# A nanobody against the aromatic patch and charged rim of a Nudix hydrolase

This site posed a mixed chemical problem: a binder had to cover aromatic side chains on a helix while accommodating nearby charges of both signs. The target was a Nudix hydrolase domain-containing protein from Flavobacteriaceae. All structures and outcomes described here were computed, and none was measured.

Target sequence: MYTIFINEIPIYLTDNLENESKNHFFHKDNVTIEFVLSQTKSGVCSELYLYHSDLKQLWTEFKWYFRVVKAAGGLVKNIKGETLFIYRQDKWDLPKGKIEKGESKKVAAIREVQEECGIGKVVIKKKLPKTYHVFNYKGREVLKITHWYLMKTEYKGELVPQVEEGITDVVFKNSEETKKALENTYENIRITLQNIE

Starting nanobody: QVQLVESGGGSVQPGGSLRLSCVVSGYTGKNRNVGWFRQVPGKGLEWVSGIDIEDGETYYADSVKGRFTISQDNAKNTVYLQMNSLKPEDTAMYYCAAVIFGTGTGSNKEYWGKGTQVTVSS

Structure prediction before any mutation:
Amino acid sequence: MYTIFINEIPIYLTDNLENESKNHFFHKDNVTIEFVLSQTKSGVCSELYLYHSDLKQLWTEFKWYFRVVKAAGGLVKNIKGETLFIYRQDKWDLPKGKIEKGESKKVAAIREVQEECGIGKVVIKKKLPKTYHVFNYKGREVLKITHWYLMKTEYKGELVPQVEEGITDVVFKNSEETKKALENTYENIRITLQNIE
Amino acid sequence: QVQLVESGGGSVQPGGSLRLSCVVSGYTGKNRNVGWFRQVPGKGLEWVSGIDIEDGETYYADSVKGRFTISQDNAKNTVYLQMNSLKPEDTAMYYCAAVIFGTGTGSNKEYWGKGTQVTVSS
């Protein structure tokens, strides 16, 4: 199953019929992707299901509907077990950015963490599940596919927000502070933090 | 009015080749994806291949990868699908489709051609 967030509304791409009684359950053979997405703009929908028996085919067609942008980022833990957060657009987020031409996902994840946070050495420990969301970029609806990595750091120096990217704060948060930050974040960030349990 | 017109369909023996064309009229910008779908009677549409007109990036379904090649000629506002090593299971109605990406607050819009038949039989 693929979960894509559009305006913080989850769209579930699925190959099973467990949820077919839900109010916004659509069979791909009966609707266009344009129609399904129009339901996210009505304001009455909290979730959508798009069903096809071949999930790979459904996912490939869904991606084709958008310009795809690939990004990479990090869930960074320090030696105290605190999590590195950025503040941008009045929300807490994890450091991430676009993968550049010829750049591997891991290299991009490390580079974006270092650029956005002014942090020193970080070490990738494992890959986390990808996240998916649609946003408007330079006048287009784009599908962002974000590759996440769990990272560790022993860095103790100053953190420096990358202000040209609209980042106004960068901070390590303990467990209680993290719970508070998750009250003002994106659903994909909540999912990513849950995946490390 | 955006219109898509397919051509190049026909009958061929297994192992043969065909080249499909999709001519787009009513829009000449690069802010779009163009792709090919196919449908066997009584089954749903299957996505085959796509191209981002702006950056030239190409995409293929696993069932056709290595055998089919999508390409563009922007001077003619045309997208091609070169189909090599054709198999009986490639028999279908082939549709050209485009998504013109929205600008500002606008939504993406899908446009479809009427299709061209490809038949692979001995």

Numbering runs sequentially along each chain, with no antibody scheme. Each round tested one nanobody mutation against the reference, meaning the best design up to then.

## The arginine edge and CDR2

Round 1 tested T103Y in CDR3, where Thr103 only grazed the target's Gly139. The variant's predicted grip was about the same as before. Tyr103 lay against the target's Arg140 and hydrogen-bonded to it, but the binder's Ser107 lost its bond to Lys41, perhaps offsetting the gain.

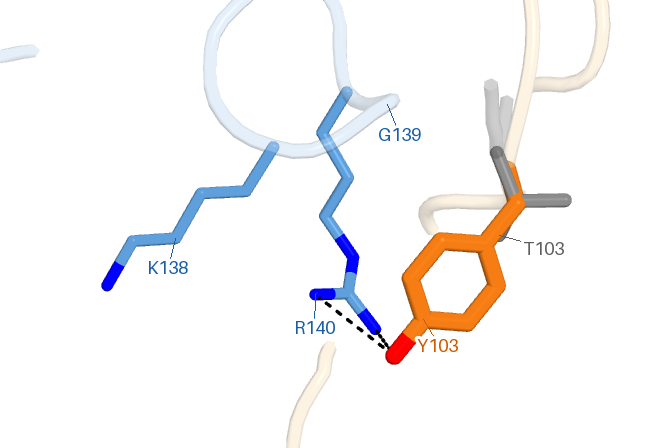
T103Y near the target's Lys138, Gly139 and Arg140, with the old side chain gray, the new one orange and target residues blue. Dashes in these pictures mark polar contacts in a single prediction; a bond that most other predictions lack is treated as absent in the text.

Round 2 tried D52E in CDR2, where Asp52 formed a salt bridge with the target's Arg67. The mutation likely left complex formation unaffected. Glu52 made no lasting contact, a loss this design apparently tolerated.

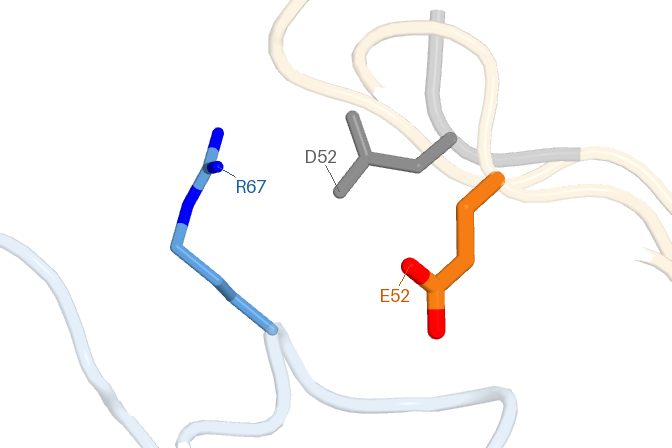
D52E beside the target's Arg67.

Round 3 introduced E57T, at a CDR2 position with no steady target contact. Per the model, it probably enhanced recognition, and the variant became the reference. Thr57 made no steady contact either, but the binder's Tyr59 now rested on the target's Thr60, Lys63 and Trp64, while Ala97 and Asn108 lost some contacts. The benefit seemed indirect, possibly a resettling of CDR2.

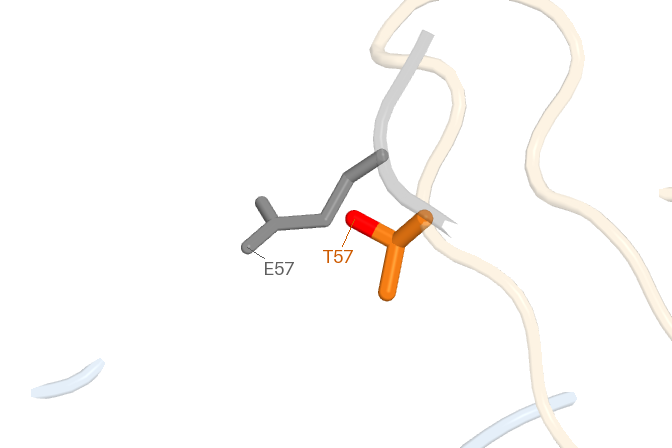
E57T, with no target residue close enough to draw.

Round 4 repeated D52E on the new reference, where Asp52 bridged both Arg67 and Arg140 of the target. The modelled grip was looser. Glu52 again found no steady partner, and the binder's Glu54 lost its salt bridge to Arg140. The longer side chain may have cost more now that this position served both arginines.

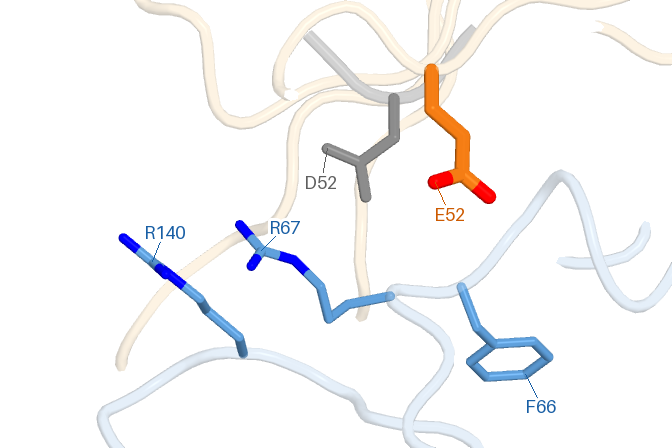
D52E near the target's Phe66, Arg67 and Arg140.

Round 5 tested Y59P, replacing the ring that lay on the target's Thr60, Lys63 and Trp64. It was predicted to disfavor complex formation. Pro59 kept none of those contacts, and the binder's Val34 and Trp47 also lost their hold on Trp64. Lost packing and proline's backbone constraint could both have contributed.

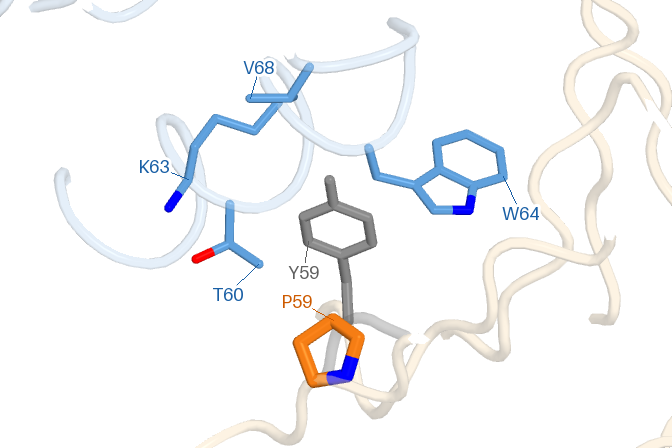
Y59P near the target's Thr60, Lys63, Trp64 and Val68.

## CDR1 and the aromatic patch

Round 6 tried G35K, where the binder's Gly35 lightly touched the target's Trp64. Per the model, it probably impaired recognition severely. No reliable binding arrangement emerged, suggesting that a long, charged side chain could not be accommodated here.

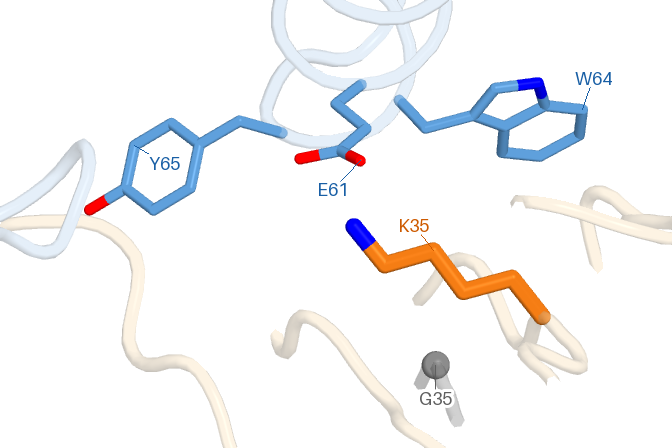
G35K near the target's Glu61, Trp64 and Tyr65.

Round 7 put arginine at the same spot beside Trp64, as G35R. The predicted grip was far looser, and the model again could not place the binder with confidence. Glycine probably left room for the target's tryptophan, although these substitutions did not separate size from charge.

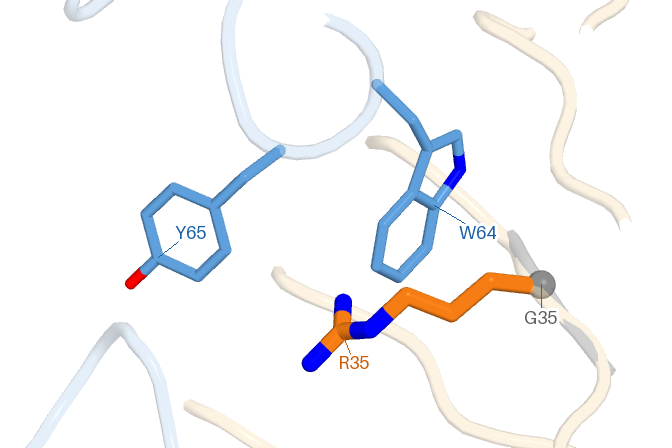
G35R laid onto the earlier design's pose, beside the target's Trp64 and Tyr65.

Round 8 tested N31E, where Asn31 leaned on the target's Arg140 and hydrogen-bonded to it. The mutation likely left complex formation unaffected. Glu31 kept the packing and formed a salt bridge, which may have been worth little more than the hydrogen bond once the charges had shed their water.

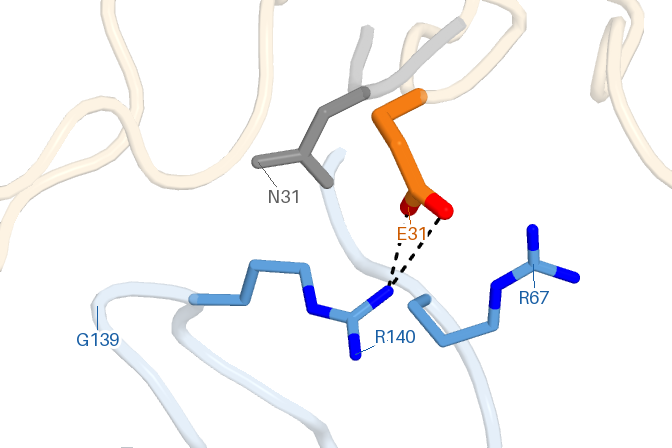
N31E near the target's Arg67, Gly139 and Arg140.

## The basic rim and its supporting residues

Round 9 tried S107D in CDR3, where Ser107 hydrogen-bonded to the target's Lys41. Per the model, recognition probably stayed intact. Asp107 made a salt bridge to the same lysine, apparently another even trade, and the serine stayed.

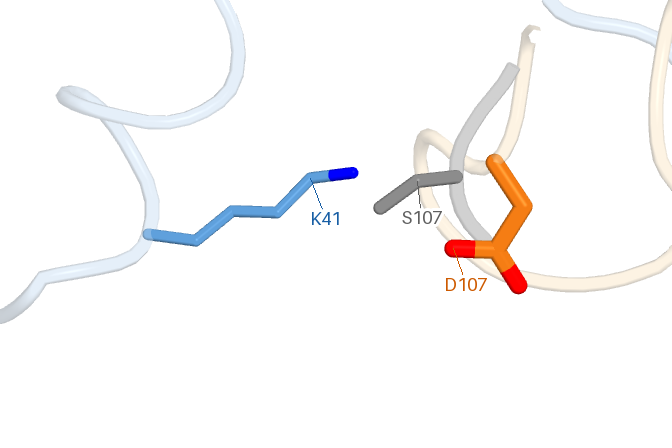
S107D beside the target's Lys41.

Round 10 introduced D52W, replacing the aspartate paired with the target's Arg67 and Arg140. The computed grip was much looser. Trp52 lay against Arg67 without the salt bridges, and the binder's Tyr59 came away from Lys63 and Trp64. Together with D52E, this suggested that the position suited a short acid.

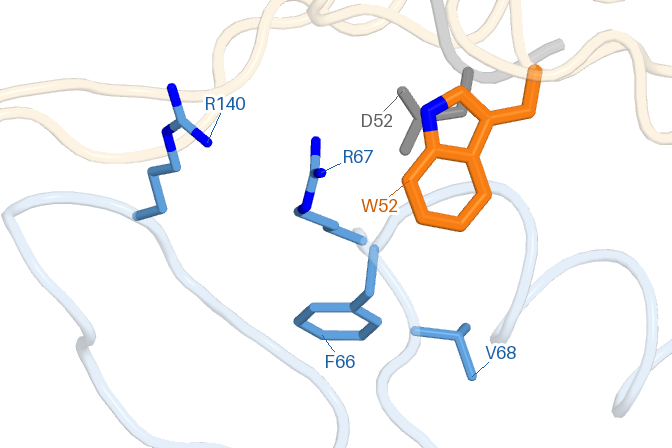
D52W near the target's Phe66, Arg67, Val68 and Arg140.

Round 11 tested D55Y in CDR2, where Asp55 also formed a salt bridge with the target's Arg67. It likely made little difference to complex formation. Tyr55 packed against the arginine instead, and the binder's neighboring acids may have made this charge dispensable.

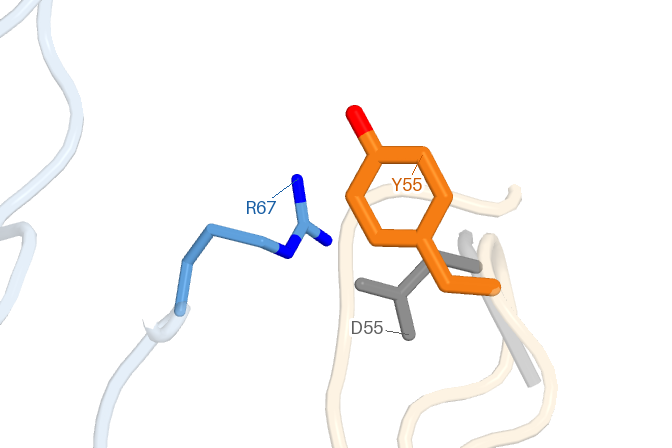
D55Y beside the target's Arg67.

Round 12 tried N31Q, lengthening the amide that packed against and hydrogen-bonded to the target's Arg140. The model indicated that recognition was probably preserved. Gln31 kept only the packing, so the hydrogen bond seemed to contribute little.

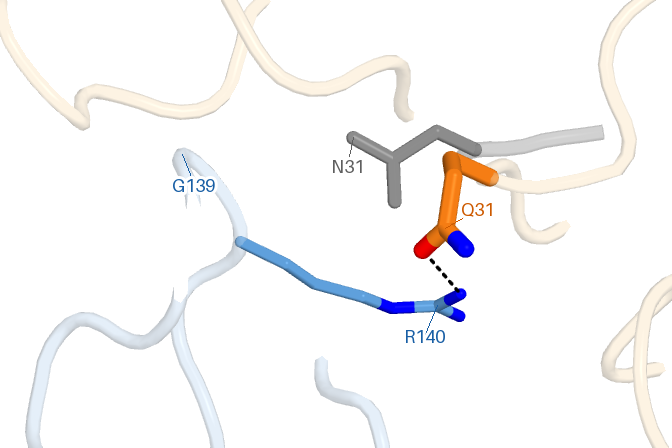
N31Q near the target's Gly139 and Arg140.

Round 13 introduced I51D in CDR2, where Ile51 only brushed the target's Trp64. The predicted grip was far looser. Asp51 still only brushed Trp64, but the binder shifted, breaking the salt bridge from its Asp52 to Arg67 and the backbone bond from its Trp47 to Gln57. Isoleucine here usually packs into the nanobody's own core, so a charge may have disturbed the loop's support.

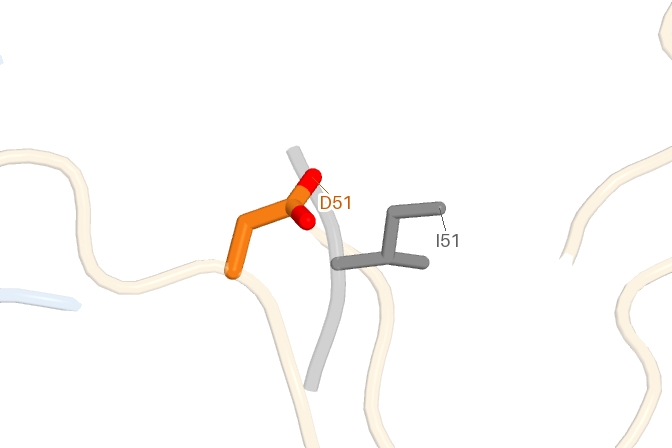
I51D with the old binder laid onto the new pose, and no target residue close enough to draw.

## CDR3 along the helices, and the arginine edge

Round 14 tested E110L in CDR3. Glu110 touched the target's Thr32, Glu34 and Tyr65 and hydrogen-bonded to the backbone of Glu34, with the two acids close together. The mutation was predicted to favor complex formation and was carried into the reference. Leu110 packed against Thr32 and Glu34 and bonded to Glu34 through its own backbone. Removing charge repulsion while keeping packing plausibly explained the gain.

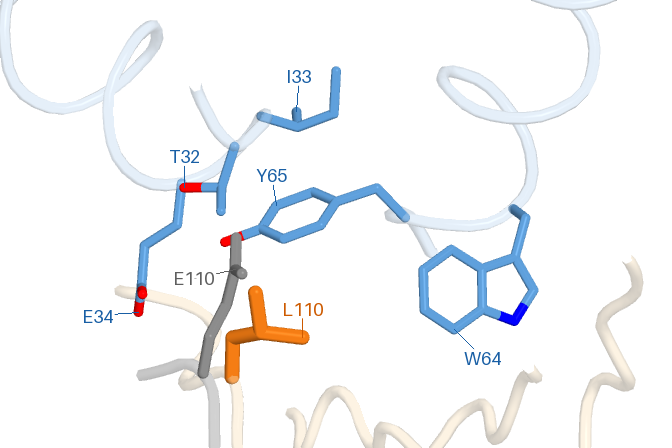
E110L near the target's Thr32, Ile33, Glu34, Trp64 and Tyr65.

Round 15 tried N31Y, again replacing the asparagine that lay against and hydrogen-bonded to the target's Arg140. Per the model, it probably left recognition intact. Tyr31 retained just the packing, which every residue tried here had supplied, and that was apparently enough.

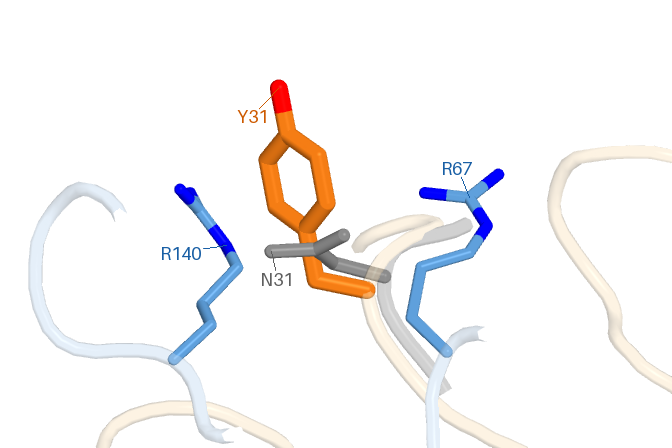
N31Y near the target's Arg67 and Arg140.

Round 16 introduced N108I in CDR3, where Asn108 packed against the target's Tyr65 and Glu141 and made hydrogen bonds with both. The modelled grip was tighter, and this variant became the reference. Ile108 gave up those bonds but kept the packing and reached the target's Leu37, while the binder's Gly102 and Gly104 gained backbone bonds to Asn136. Despite some lost packing elsewhere, a nonpolar side chain seemed better suited to the surface formed by Leu37 and Tyr65.

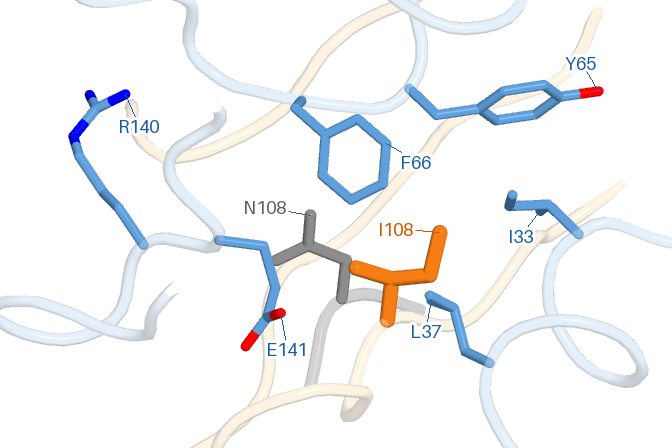
N108I near the target's Ile33, Leu37, Tyr65, Phe66, Arg140 and Glu141.

Round 17 tested D55Q, where Asp55 both packed against the target's Arg67 and formed a salt bridge with it. Complex formation was likely unaffected. Gln55 kept only the packing, again suggesting that this charge was optional.

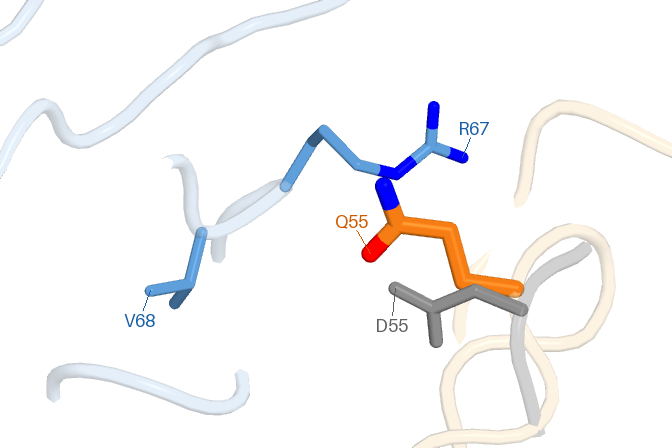
D55Q near the target's Arg67 and Val68.

## The assembled interface

The best design was the round 16 variant, carrying E57T, N108I and E110L. It was predicted to bind far better than the starting nanobody, with a confidently modelled interface.

Final nanobody: QVQLVESGGGSVQPGGSLRLSCVVSGYTGKNRNVGWFRQVPGKGLEWVSGIDIEDGTTYYADSVKGRFTISQDNAKNTVYLQMNSLKPEDTAMYYCAAVIFGTGTGSIKLYWGKGTQVTVSS

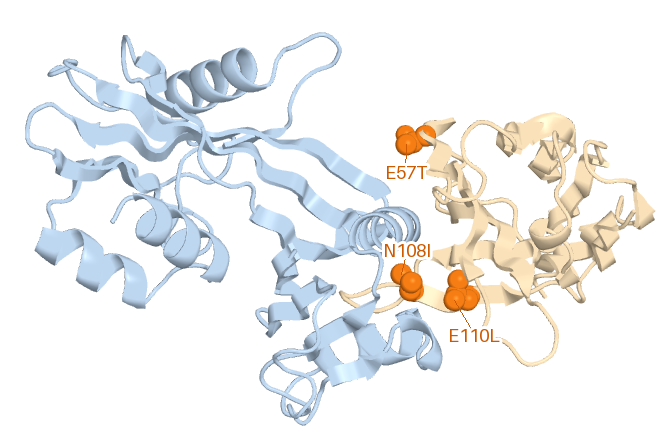
The final complex, with the target pale blue, the binder pale orange and side chains that differ from the start as orange spheres.

## What the predictions favor

The predictions favored nonpolar cover over the target's Trp64 and Tyr65, supplied by the binder's Phe37, Trp47, Tyr59 and Val99. They also favored aliphatic side chains in CDR3, with Ile108 against the target's Leu37 and Tyr65 and Leu110 along Ile33 and Glu34. At the target's Arg67 and Arg140, the preferred arrangement kept the binder's short Asp52, accompanied by Glu54. Threonine was preferred to glutamate at binder position 57, although it made no steady contact.

Binder positions 31, 55, 103 and 107 tolerated the substitutions tried, and new salt bridges at 31 and 107 brought no predicted gain. The models argued against long basic residues at binder position 35, an acid at 51, larger residues at 52, proline at 59, and an acid at 110 facing the target's Glu34.